Q: What is the target, and where does the binder sit?

A: It is a SnoaL-like domain-containing protein from Actinomycetes, possibly a single domain. The binder, a nanobody, sits on several loops and neighbouring helical segments. All structures and outcomes here are computed predictions, untested by experiment.

Q: Here is the target: MTAEPASLAAREAVRDTLAAYTHAGDRYRLDDLAALFTEDGVLEIRGREPARGRAAIVAALTAPGGESRTTRFFVRHFVTNVWFEELTVDVARVASYFAVLTPSGLDHWGRYRDELVPVGDRWLFRHRRVTVDAAAPDSSVPAELLR

And the starting nanobody: EVQLVESGGGLVQPGGSLRLSCAASGRTSGIKRMAWFRQAPGQEREFVAGIFVRSGFTLYADSVRGRFTNSRDNSKNTLYLQMNSLRAEDTAVYYCAATAKGYWGGGFGEGVFEYWGQGTLVTVSS

Structure prediction before any mutation:
Amino acid sequence: MTAEPASLAAREAVRDTLAAYTHAGDRYRLDDLAALFTEDGVLEIRGREPARGRAAIVAALTAPGGESRTTRFFVRHFVTNVWFEELTVDVARVASYFAVLTPSGLDHWGRYRDELVPVGDRWLFRHRRVTVDAAAPDSSVPAELLR
Amino acid sequence: EVQLVESGGGLVQPGGSLRLSCAASGRTSGIKRMAWFRQAPGQEREFVAGIFVRSGFTLYADSVRGRFTNSRDNSKNTLYLQMNSLRAEDTAVYYCAATAKGYWGGGFGEGVFEYWGQGTLVTVSS
Repeated sequence: MTAEPASLAAREAVRDTLAAYTHAGDRYRLDDLAALFTEDGVLEIRGREPARGRAAIVAALTAPGGESRTTRFFVRHFVTNVWFEELTVDVARVASYFAVLTPSGLDHWGRYRDELVPVGDRWLFRHRRVTVDAAAPDSSVPAELLR
Repeated sequence: EVQLVESGGGLVQPGGSLRLSCAASGRTSGIKRMAWFRQAPGQEREFVAGIFVRSGFTLYADSVRGRFTNSRDNSKNTLYLQMNSLRAEDTAVYYCAATAKGYWGGGFGEGVFEYWGQGTLVTVSS
């Protein structure tokens, strides 16, 4: 089966948005990250209240208490197994895995379930659901996010 | 329920060395991170060095990198700060901090630490 050129462009635009999210997050550029959501977009992290809208998304991801570049260590999200469960002219539904590395090694890992919609030449998240499946013993992932 | 006690502070000439110790006691088994902060008179408390208890990974403030070494003796639940090539601007009260809590985002920001020692004074003076 051969994909149409428009379908290929949509797939690439969606993959670019997934990658842009991780680059923005890993560099703590939370306004850039939130801009990858629609204005009414939702970030849902299992174990927490859903964050609705860009301002709430920034707040949900903001580190507590005096966070600065001098007190942060690097974080690297690796997203793999990107699978398009549905792709139409109006919506993309995508499943993927993520693993997070820090200077201490593998920190935590889990799954993304995403819904994206076209906005101009881009595809933006309307909904991202994050499930953390496991974490290393000294991980910074709060215990309430783990099953 | 975690108690932290710092020791090893004192008066030293510029270029000298000191080694600080922080002994942790109480319910220490859940401690994930420890750190050193310092506060000079009239200044905000600032981060010096932090360590992941399990992995031993250490992060340093730029002002101390290459001069200070953070390490931990797991058998004694003791955090050490070896301070070499000391300068007048290193004069401060040094605090040990620890936390068992996780939070999204990670880091060694002051707000993540729930246990604090009383501090030990380091004076670098000619």

Numbering is sequential along each chain, without an antibody scheme. Each candidate mutates the reference, the best binder so far. Binder L59 rests against target T71 and R72, while binder E110 grazes target G65. How do L59E and E110S affect recognition?

A: Predicted recognition suffers. No reliable pose emerges, so the cause is unclear, though a charge may suit leucine's packing site poorly.

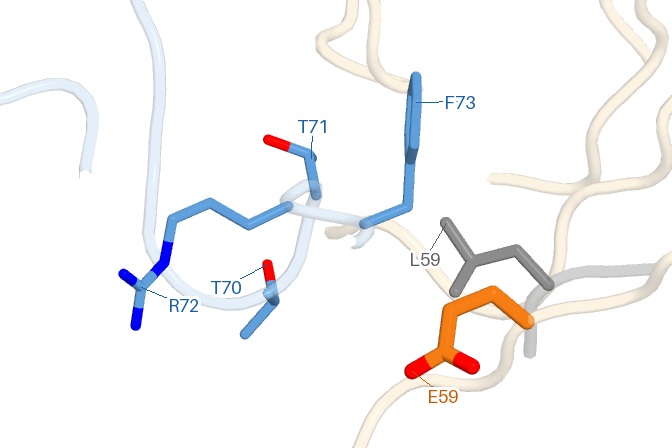
L59E beside target T71 and R72, with the old side chain gray, the new one orange and target residues blue. In every panel, a dashed line is a polar contact in that particular model; the description keeps to bonds found in a majority of the models.

Q: Binder F57 lies against target F73 and P103; binder G102 skims target S140 to P142. Should F57M with G102L be avoided?

A: Yes, predicted binding drops, and placement becomes uncertain. Losing the ring or crowding glycine's position could each be responsible.

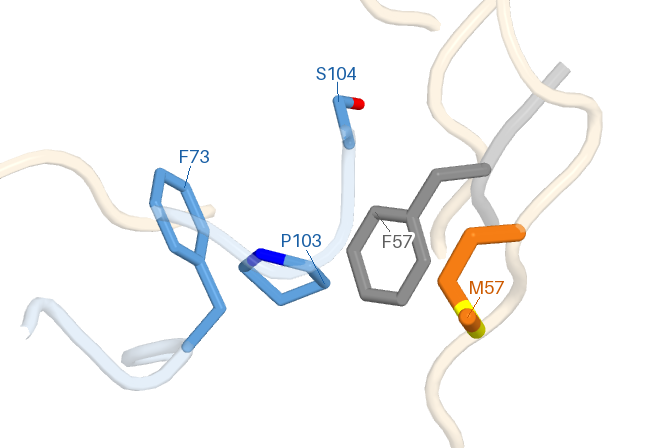
F57M near target F73 and P103.

Q: In CDR3, G107 brushes target E67, T71 and F73, and G111 brushes target G65. Would G107D with G111L make a poorer binder?

A: No, it is predicted to be about as good. D107 hydrogen-bonds to target T71, L111 meets target P64 and G65, and binder G106 gains a backbone hydrogen bond with target F73. The cost of partly burying a charge may offset these gains.

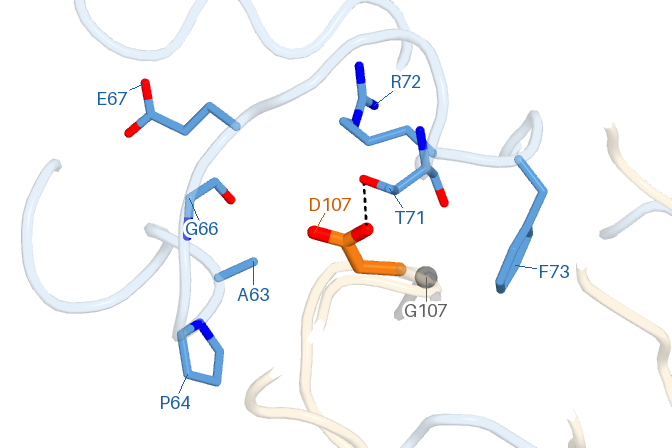
G107D near target A63, T71 and F73.

Q: Is F57M with G107L, replacing that same ring and lightly touching glycine, an upgrade or a downgrade?

A: A large predicted downgrade, without a dependable pose. Both candidates containing F57M fare poorly, which casts suspicion on it, but neither isolates it.

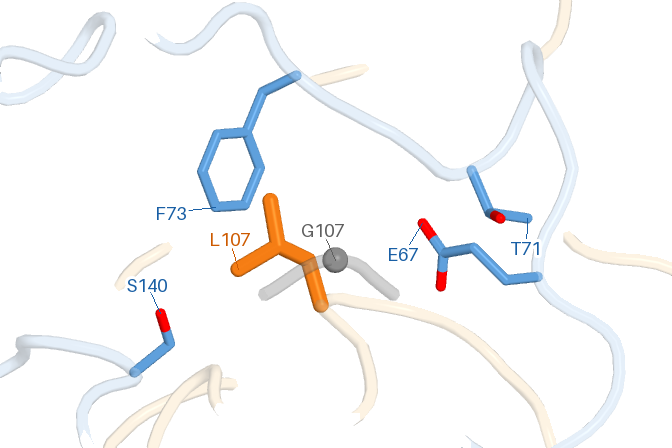
G107L laid onto the reference pose, near target E67, T71 and F73.

Q: Binder F52 contacts target F73 and S104. Binder F108 also contacts target F73 and pairs backbones with target T71. Do F52Y and F108Y make a better binder?

A: No, a far worse one is predicted, with no trustworthy placement. Perhaps an added hydroxyl fits badly in the nonpolar cluster around target F73.

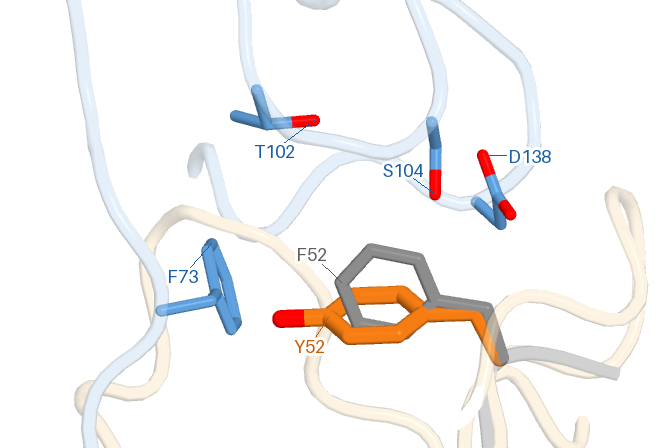
F52Y laid onto the reference pose, near target F73 and S104.

Q: How does G111N alone rank, replacing the glycine that grazes target G65?

A: About level with the reference in predicted binding. Asparagine hydrogen-bonds to the backbone of target P64 and leans on target G65, perhaps merely replacing bonds to water.

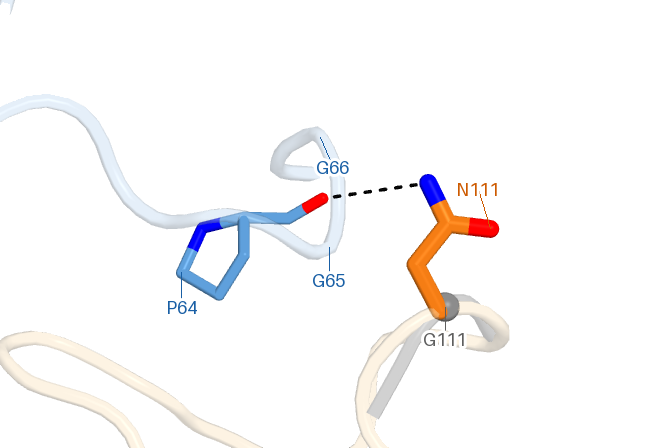
G111N beside target P64 and G65.

Q: Binder G109 lightly touches target G65, E67 and T71. What happens to recognition with G109A plus F57H, which changes the ring against target F73 and P103?

A: Modelled recognition suffers, and the pose is unresolved. Histidine may be too polar, or alanine may restrict the loop. The starting design remains the reference.

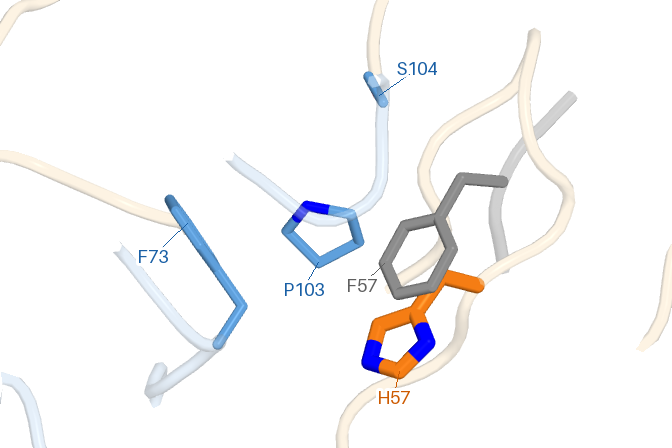
F57H near target F73 and P103.

Q: Should G107T be avoided, at the glycine skimming target E67, T71 and F73?

A: No, it boosts predicted binding and becomes the reference. Threonine meets target G66 and hydrogen-bonds to target T71, while binder G106 pairs backbones with target F73. The aspartate candidate makes these bonds too, so threonine's advantage may be supplying them without a charge.

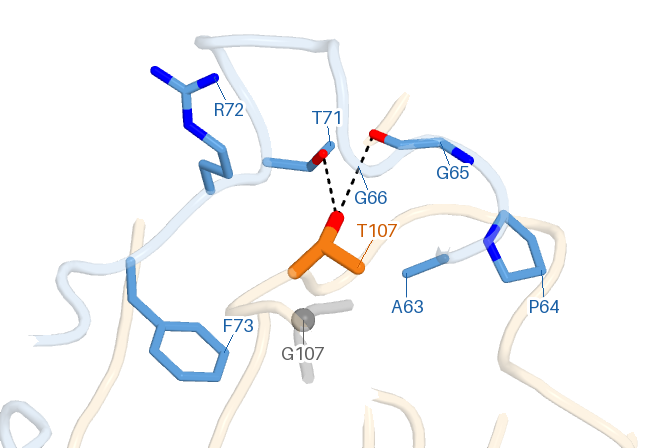
G107T near target G66, T71 and F73.

Q: Binder K32 contacts target D138 and bonds to the backbone of target S139; binder G106 has only its backbone bond. Would K32L with G106M make a poorer binder?

A: Yes, a poorer one is expected. M106 adds packing against target F73, V75 and S140, but L32 loses the bond to target S139. Losing that bond and a positive charge near target D138 may outweigh the packing.

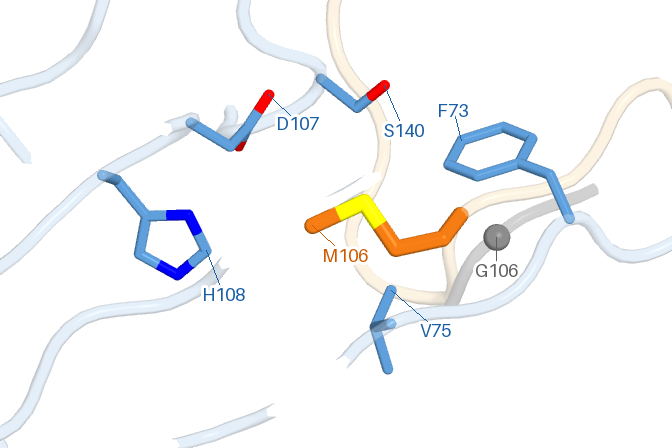
G106M near target F73, V75 and S140.

Q: Binder L59 now rests on target T71. Is L59F with G106Y, at that backbone-bonded glycine, an upgrade or a downgrade?

A: Neither; a sideways move in the predictions. F59 contacts target F73, and Y106 keeps the backbone bond while reaching target F73, V75, H77, H108 and S140. The contacts don't explain the lack of benefit.

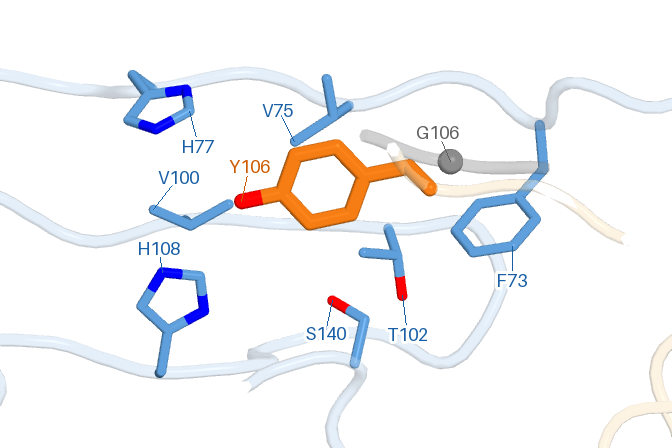
G106Y near target F73, V75, H77 and H108.

Q: Binder K101 has no lasting contact; binder Y103 touches target P64 and pairs backbones with target S140. Do K101P and Y103W make a better binder?

A: Yes, a far better one is predicted, and both carry forward. P101 nestles against target S140 and P142, and W103 spans target L61 to P64. Binder R33 and R54 gain hydrogen bonds to target S140 and D138 respectively, and binder K32 switches its bond to target P137. Proline may stiffen CDR3 usefully, though neither mutation is isolated.

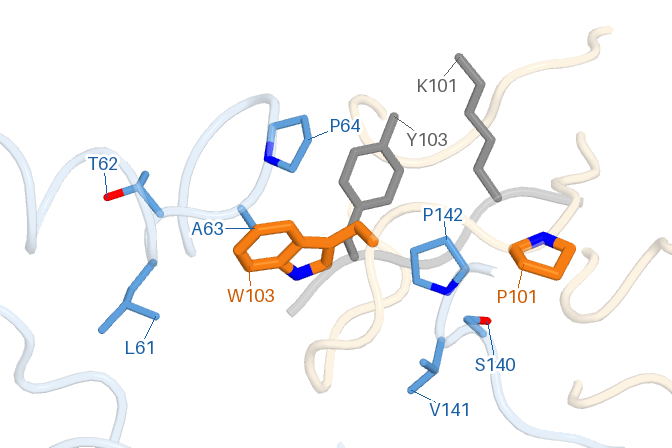
Y103W and K101P with target L61 to P64 and S140 to P142.

Q: Binder W103 covers that stretch, while the backbone of binder G106 bonds to target Y28 and F73. How does W103F with G106T rank?

A: Far below the reference in predicted binding. T106 contacts target F73 and V75, but F103 only grazes target S140. Binder G102 loses its backbone bond to that serine, and binder F57 leaves target F73, suggesting a wider shift.

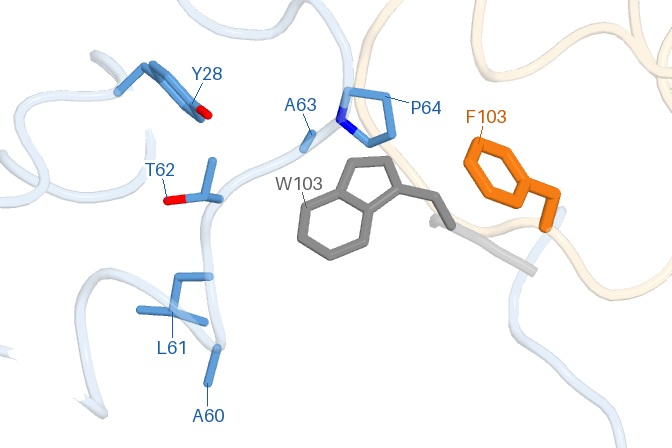
W103F near target L61 to P64.

Q: Binder T107 hydrogen-bonds to target T71, which binder G109 just brushes. How do T107I and G109R affect recognition?

A: Computed recognition suffers greatly, leaving no credible pose. Isoleucine lacks threonine's hydroxyl, and arginine may crowd the loop; either could matter.

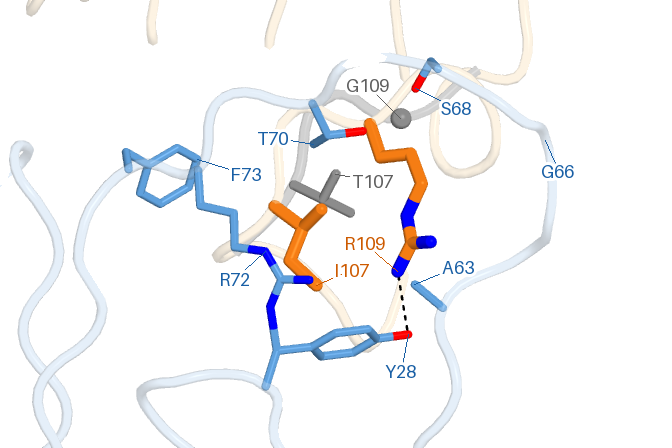
G109R and T107I near target G66, T70 and F73.

Q: Binder V53 hardly reaches target D138. Should V53Y be avoided?

A: Not necessarily; it is predicted to be neutral. Tyrosine hardly reaches it either, suggesting a peripheral position.

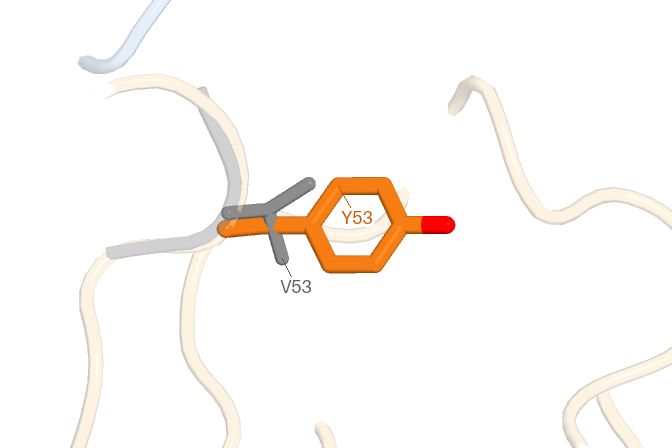
V53Y, with no target residue close enough to draw.

Q: Suppose F57Y altered the ring against target F73 and P103. Would the binder be poorer?

A: No, modelled binding is about as good, and the reference stays. Tyrosine keeps both contacts, presumably because it preserves the benzene ring.

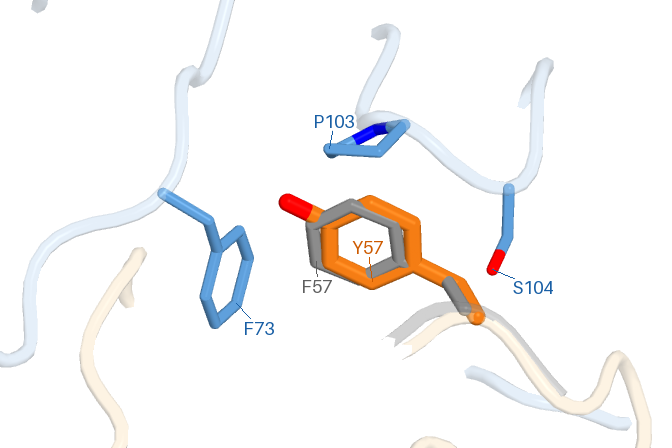
F57Y beside target F73 and P103.

Q: Binder F52 touches target F73 and S104, and binder W103 covers target L61 to P64. Is F52M with W103Y an upgrade or a downgrade?

A: A predicted upgrade, and both are kept. M52 retains target F73, Y103 retains target A63 and P64, and binder G106 loses its bond to target Y28. These reduced contacts don't explain the gain, though flexible methionine might fit more comfortably.

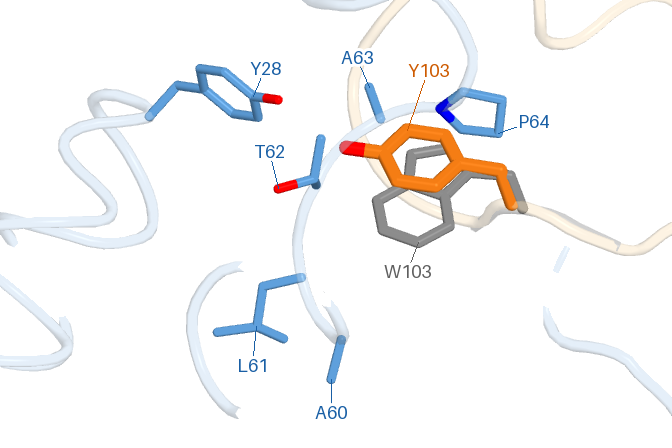
W103Y near target A63 and P64.

Q: Which design is best overall?

A: This last one, predicted to bind far better than the start: EVQLVESGGGLVQPGGSLRLSCAASGRTSGIKRMAWFRQAPGQEREFVAGIMVRSGFTLYADSVRGRFTNSRDNSKNTLYLQMNSLRAEDTAVYYCAATAPGYWGGTFGEGVFEYWGQGTLVTVSS

It carries F52M, K101P and G107T. Position 103 is tyrosine again, so the overall gain does not require tryptophan there.

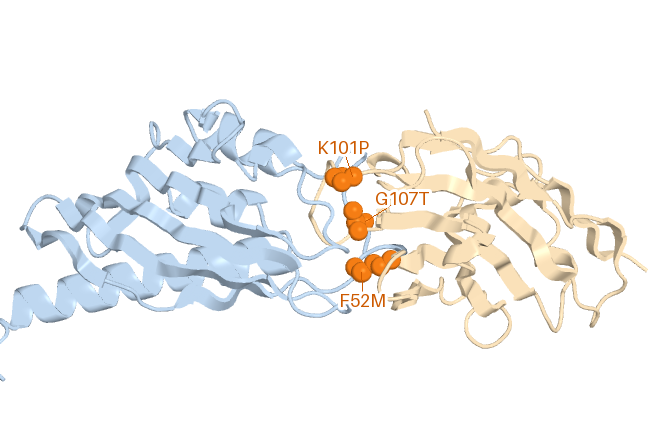
The final complex, with the target pale blue, the binder pale orange and side chains differing from the start as orange spheres.

Q: What does this target want from a binder?

A: The predictions favor nonpolar side chains around target F73, supplied by binder M52, F57 and F108, with tyrosine tolerated at 57. At 107 they favor a small, uncharged hydrogen-bonding partner for target T71. Along target P137 to P142, they favor hydrogen bonds from binder K32, R33, R54, S55 and G102, with packing from binder P101 and W104. Tyrosine or tryptophan at binder 103 covers target P64.

Extra bulk at binder 53, 106 or 111 brings no evident gain. The predictions argue against methionine or histidine at 57, leucine or isoleucine at 107, glutamate at 59, leucine at 32, phenylalanine at 103, tyrosines at both 52 and 108, and replacing glycines 102 or 109, although each warning rests on paired mutations.